Scientist: The target is a DUF2283 domain-containing protein from Actinomycetes: MHIEYDQENDTAYVSLVARIADGAAVRQVTVEAPGGKADLNLDFDASGHLLGIEVIGARAALPAELLGRDEPRG

The starting minibinder is: SKELREELVKKLVAILKKNGLRPGKVFEAIAKYVSEEEADEVIDKVFEELEKQGLKLPFTPEELKKQYKRYYRRMKQQ

Computed backbone of the complex, before any changes:
Amino acid sequence: MHIEYDQENDTAYVSLVARIADGAAVRQVTVEAPGGKADLNLDFDASGHLLGIEVIGARAALPAELLGRDEPRG
Amino acid sequence: SKELREELVKKLVAILKKNGLRPGKVFEAIAKYVSEEEADEVIDKVFEELEKQGLKLPFTPEELKKQYKRYYRRMKQQ
């Protein structure tokens, strides 16, 4: 499990598996975060297994340490 | 213009293909270049272009339009 943060778009992707093959996600379910501050896109495979989650509005929806924003500069 | 819009649609499709078909990767680009009024049409054209290329998204055009409208409102209220 790992998290990728895209600062330019303020999106994060939480991967529950080491690699998601092209086309593996066949159904996406969107959940609105509390207060409408972000969207969570849940990617499911054909078997109904959750592969990963895209977080749109990541700064508002995820603790800063998960995005690598609390690390010392240097 | 219509020529710029067609080129934008192709760029949006390319971004989606490069980034695992993730909506969040294209919304900033749509918001920069497309008015709120035109966004539904641009999204429809993105799906049309993907279908021509034999690709299928794991969500519908209606789902993406609704998600984009929430994104757009969040962006404009800051």
């Amino acid at each position: 499990m790992h998290i990728e943060y895209d600062q330019e778009n303020d999106t994060a992707y939480v991967s529950l598996v080491a690699r998601i093959a092209d086309g593996a996600a066949v159904r996406q379910v969107t959940v609105e975060a509390p207060g409408g501050k972000a969207d969570l896109n849940l990617d499911f495979d054909a078997s109904g297994h959750l592969l990963g989650i895209e977080v749109i509005g990541a700064r508002a929806a995820l603790p800063a340490e998960l995005l690598g924003r609390d690390e010392p500069r240097g | 213009s219509k020529e710029l819009r067609e080129e934008l649609v192709k760029k949006l499709v390319a971004i989606l293909k490069k980034n695992g078909l993730r909506p969040g990767k294209v919304f900033e680009a749509i918001a920069k270049y497309v008015s709120e009024e035109e966004a539904d049409e641009v999204i429809d054209k993105v799906f049309e272009e993907l279908e021509k290329q034999g690709l299928k998204l794991p969500f519908t055009p209606e789902e993406l339009k609704k998600q984009y409208k929430r994104y757009y409102r969040r962006m404009k209220q800051q």

Colleague: Every structure and binding effect we discuss is computed rather than measured.

Scientist: What does R74N do to the binder?

Colleague: It is predicted to weaken binding greatly. Binder R74, in helix 4, rests against target K37 and A38. Asparagine may be too short to cover them, but this design has no reliable pose to check that against. R74 stays.

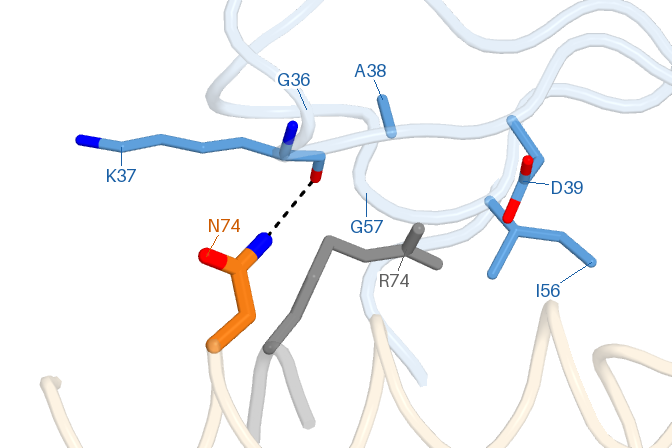
R74N near target K37, A38 and D39, with the old side chain gray, the new one orange and target residues blue. Throughout, dashed lines are the polar contacts of just the one model drawn; a bond that most other predictions lack is treated as absent in the text.

Scientist: And E63Q, in the same helix?

Colleague: Predicted binding is about the same, so the edit is not kept. Binder E63 forms a salt bridge with target R27, whereas neutral glutamine only grazes target Q28 and T30. That suggests the bridge contributes little.

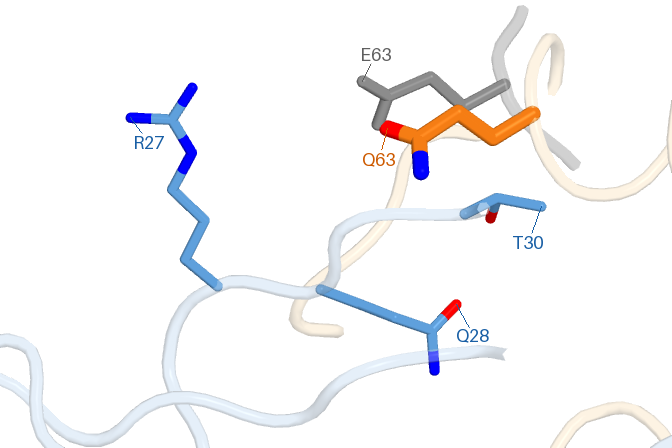
E63Q beside target R27, Q28 and T30.

Scientist: How does G24H fare?

Colleague: It scores far below the starting design and is dropped. Binder G24, in helix 2, hydrogen-bonds through its backbone to target E54. Such a close approach probably leaves little room for a ring, although the histidine design cannot be placed with confidence.

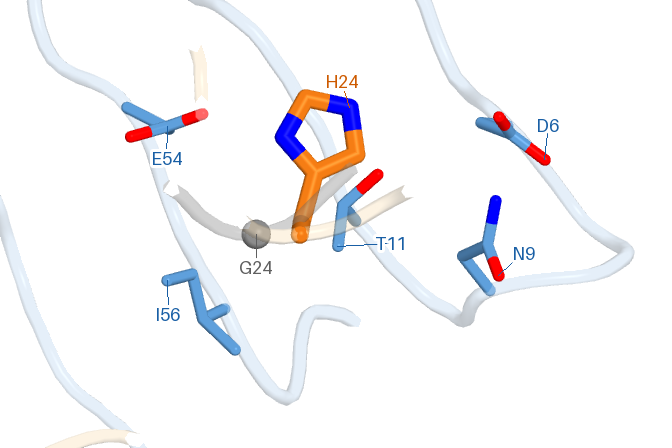
G24H with target T11, E54 and I56.

Scientist: What about R74F?

Colleague: The predicted effect is roughly neutral, and arginine remains. Phenylalanine still covers target K37 and A38 and also reaches G36. I infer that contact with this loop matters more than a positive charge.

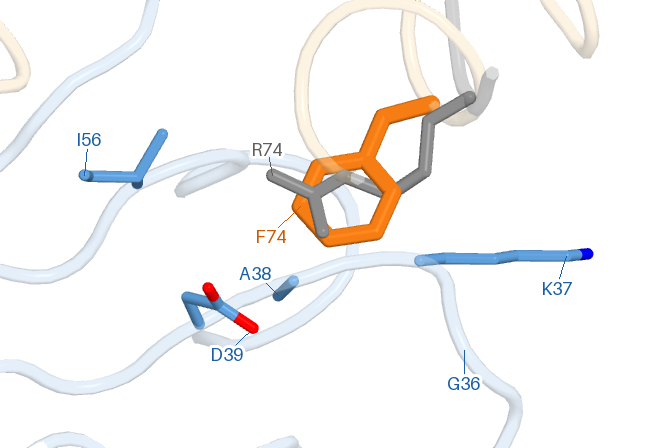
R74F alongside target G36, K37, A38 and D39.

Scientist: What happens with E28N, in helix 2?

Colleague: It is predicted to improve binding. Binder E28 sits near target E8, putting like charges together. Asparagine only brushes target E8 and N9, so the gain probably comes from relieving repulsion. This becomes the working design.

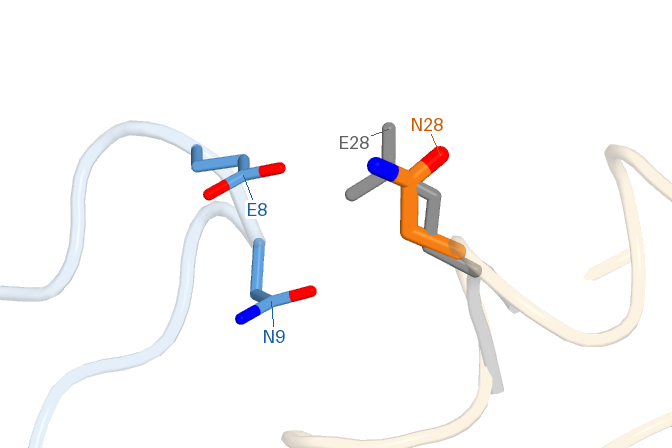
E28N next to target E8 and N9.

Scientist: And if G20K is added?

Colleague: Predicted binding is stronger, and the edit carries forward. The glycine, in a binder loop, has no lasting contact with the target. Lysine reaches across to form a salt bridge with target D22 and a hydrogen bond to the backbone of target I20. Its length and charge seem to suit this acidic surface.

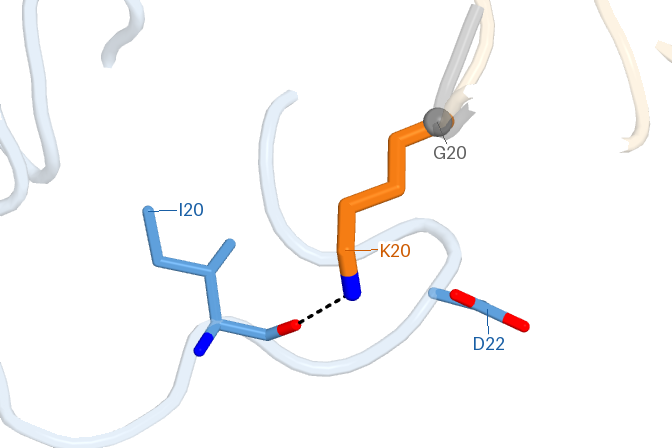
G20K with target I20 and D22.

Scientist: What does E63F do?

Colleague: It scores below the working design, so E63 stays. The salt bridge to target R27 disappears, and phenylalanine finds no stable partner. Since glutamine gives up that bridge at no evident cost, the penalty may come from leaving a hydrophobic ring exposed.

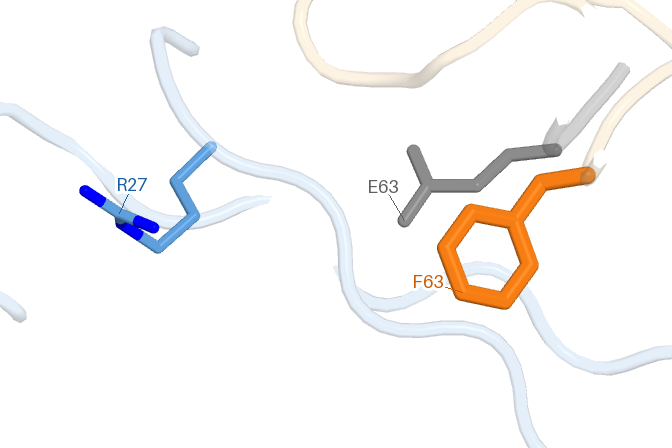
E63F and target R27.

Scientist: How about R70M, also in helix 4?

Colleague: The predicted effect is strongly negative, and the edit is discarded. Binder R70 lies against target E32 and forms salt bridges with both E32 and D39. Methionine makes only glancing contact with D39. It is long but uncharged, and this acidic pair appears to need a positive partner.

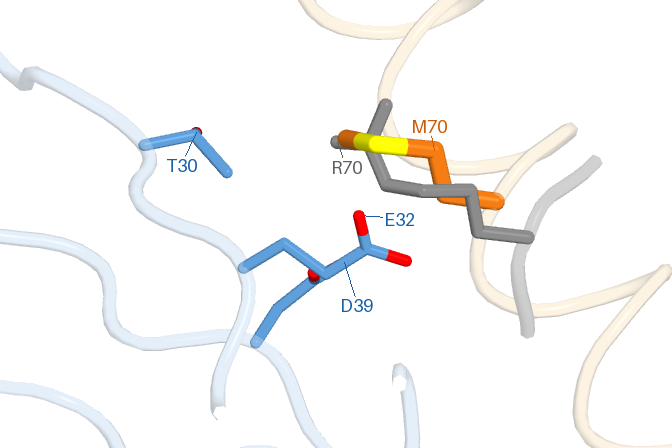
R70M near target T30, E32 and D39.

Scientist: What comes of G24L?

Colleague: It is predicted to impair binding severely. Leucine contacts target T11, A12, Y13, E54 and I56, but glycine's backbone hydrogen bond to E54 is gone. Binder R22 also stops packing against target Y13 and E54, and binder K20 loses its bond to target I20. A side chain here seems to push the binder out of position, so G24 remains.

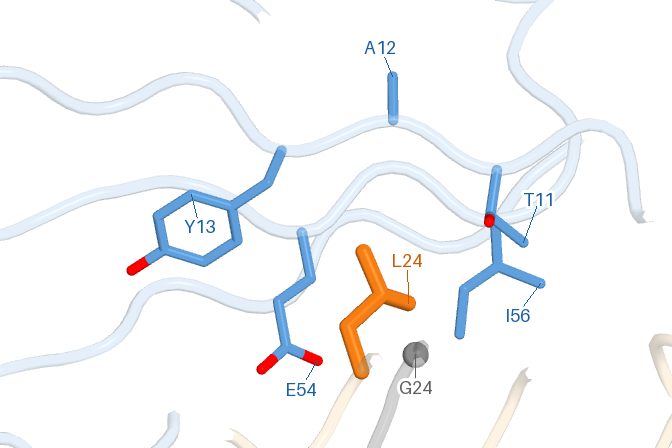
G24L, with the old binder laid onto the new pose, near target T11, A12, Y13, E54 and I56.

Scientist: And R74Q?

Colleague: Predicted binding is much weaker, so arginine is retained. In the working design, binder R74 covers target K37 and A38 and forms a salt bridge with D39. Glutamine keeps only the K37 contact. Given that phenylalanine is tolerated, the likely problem is that a polar amide covers this loop poorly.

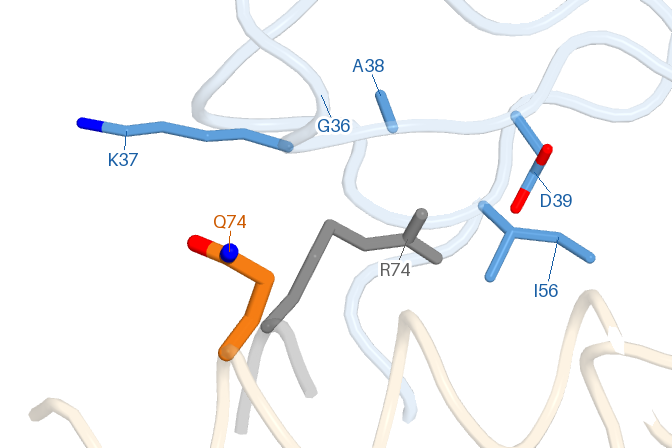
R74Q beside target G36, K37, A38 and D39.

Scientist: What is the effect of N19P?

Colleague: It is predicted to strengthen binding and joins the working design. Asparagine in this binder loop has no consistent partner, while proline nestles against target I20, A21 and D22. Binder K20 gives up its bond to target I20, but now lies against target Y13 and forms a salt bridge with E4. Proline may both supply a packing surface and stiffen the loop, outweighing lost bonds from binder P58 and E63 to target Q28 and R27.

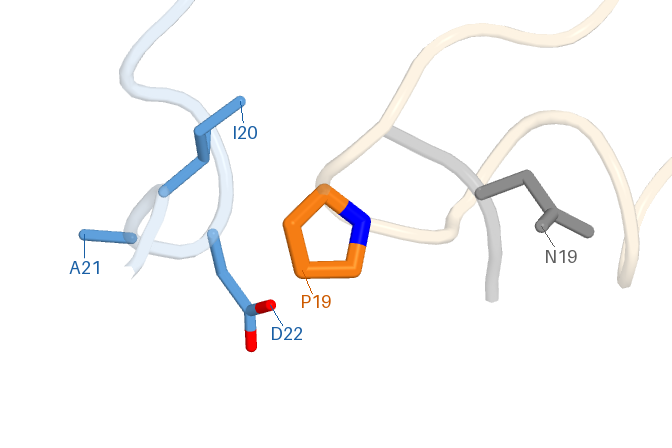
N19P, with the old binder laid onto the new pose, beside target I20, A21 and D22.

Scientist: What about L21I, in that same loop?

Colleague: That design scores below the working design and is set aside. Binder L21 sits against target A25 and D43, whereas isoleucine only skims those residues, Y13 and E54. Branching closer to the backbone may fit this spot less well.

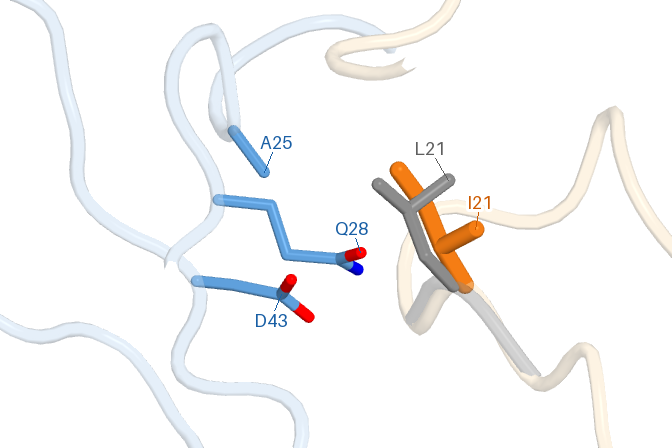
L21I near target A25, Q28 and D43.

Scientist: How does E3L/L21I/P23K/Y71F fare?

Colleague: The predicted effect is positive, and all four edits carry forward. Binder P23, in helix 2, hardly reaches target N41 and E54, but lysine hydrogen-bonds to target Q28 and, through its backbone, to E54. Unlike proline, it has a backbone NH to donate. Binder position 3 makes no stable contact either way, I21 touches the target only lightly, and F71 rests on target I56 as the tyrosine does.

Scientist: Can we tell which edit is responsible?

Colleague: No. The new bonds at binder position 23 are suggestive, but nothing isolates them, and binder R22 also gains a hydrogen bond to the backbone of target E4. L21I, unfavorable alone, may simply be carried along.

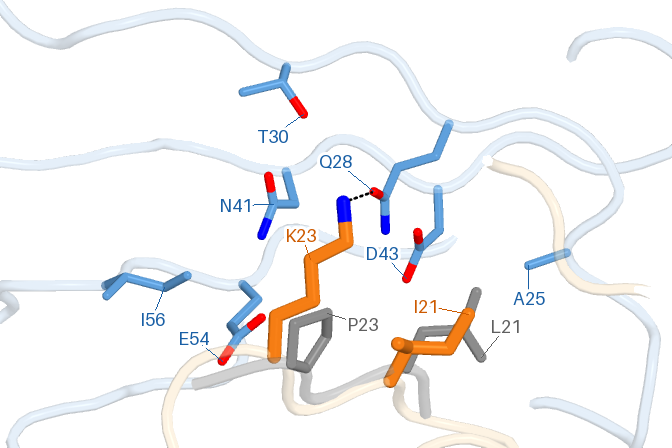
L21I/P23K with target A25, Q28, N41, D43 and E54.

Scientist: What does R74M do now?

Colleague: It scores about level with the working design, which keeps R74. Arginine here hydrogen-bonds to the backbones of target G36 and A38 and pairs with D39. Methionine gives up those bonds yet lies along G36, K37 and A38. As with phenylalanine, nonpolar packing apparently compensates.

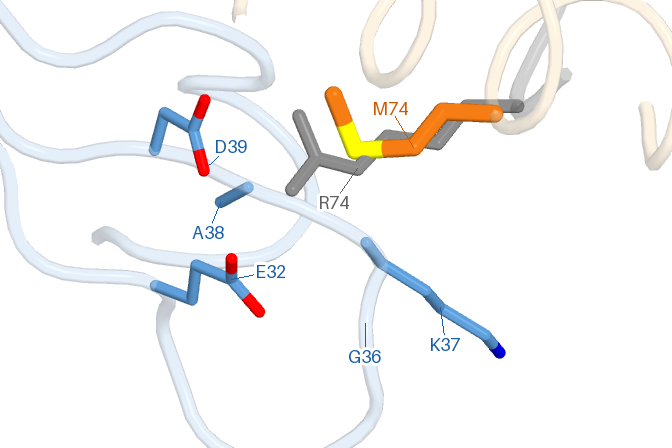
R74M alongside target G36, K37, A38 and D39.

Scientist: And K20F/R22N/P58M/R74K?

Colleague: Together they are predicted to weaken binding sharply, and none is kept. Binder F20 still touches target Y13 but cannot form lysine's salt bridge with E4. Binder R22 bonds to the backbones of target E4 and T11 and lies against T11, Y13 and E54, while asparagine just grazes E54. Binder M58 keeps proline's packing along target A25 to Q28 but lacks its backbone hydrogen bond with Q28. Binder K74 pairs with target E32 and D39 but loses A38 and arginine's hydrogen bonds to the loop backbone. Any of these losses could contribute, so no single edit takes the blame.

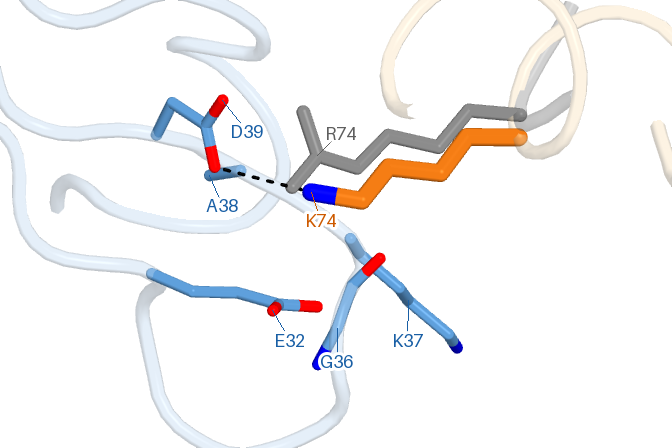
R74K near target E32, G36, K37, A38 and D39.

Scientist: What happens with K20W alone?

Colleague: It scores far below the working design, so lysine stays. Tryptophan contacts target Y13 and I20, but the salt bridge to E4 is lost. Binder P19 also loses target A21, and binder R22 loses its bonds to the backbones of target E4 and T11. The bulky, uncharged ring probably unsettles the whole loop.

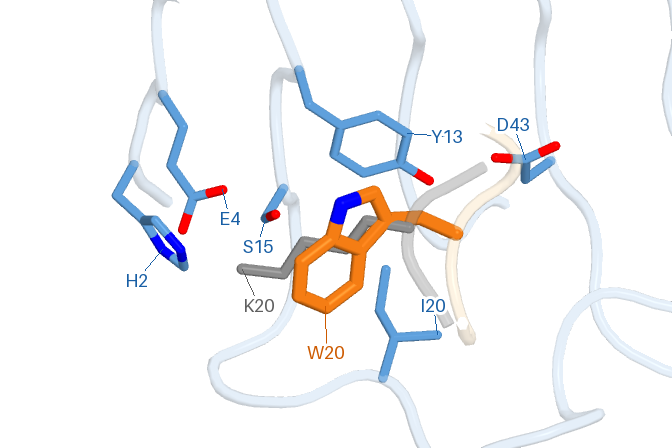
K20W with target E4, Y13 and I20.

Scientist: Which design is best overall?

Colleague: The one carrying E3L/N19P/G20K/L21I/P23K/E28N/Y71F. It scores far above the starting design, and its interface is predicted with confidence.

Its sequence is: SKLLREELVKKLVAILKKPKIRKGKVFNAIAKYVSEEEADEVIDKVFEELEKQGLKLPFTPEELKKQYKRFYRRMKQQ

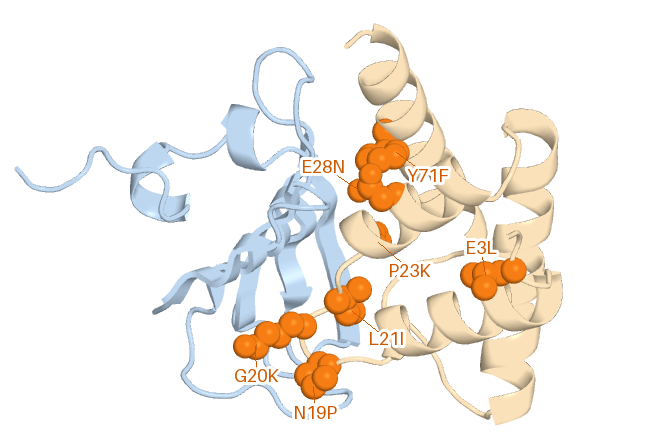
The whole final complex, with the target pale blue, the binder pale orange and side chains that differ from the start as orange spheres.

Scientist: So what does this target want from a binder?

Colleague: The predictions favor positive side chains facing its acidic patches, along with close backbone contact. In the binder loop before helix 2, that means proline at 19 against target I20 to D22, and lysine at 20 paired with target E4. Binder R22 bonds to the target backbone, though its contribution is never isolated. At binder position 21, the single edit favors leucine over isoleucine.

In helix 2, they favor glycine at 24, whose backbone joins that of K23 in bonding to target E54, and neutral asparagine at 28 near target E8. Binder F27 and F71 cover target I56, while binder P58 and F59 meet the strand around target Q28, though these roles rest on modelled contacts alone.

In helix 4, they favor arginine at 70 for target E32 and D39. Binder position 74 accepts arginine, methionine or phenylalanine, each able to cover target K37 and A38, and position 63 can do without its charge.

The binder choices to avoid, by these predictions, are bulk at 24, an acid at 28, aromatic rings at 20 or 63, loss of the charge at 70, and amide side chains at 74.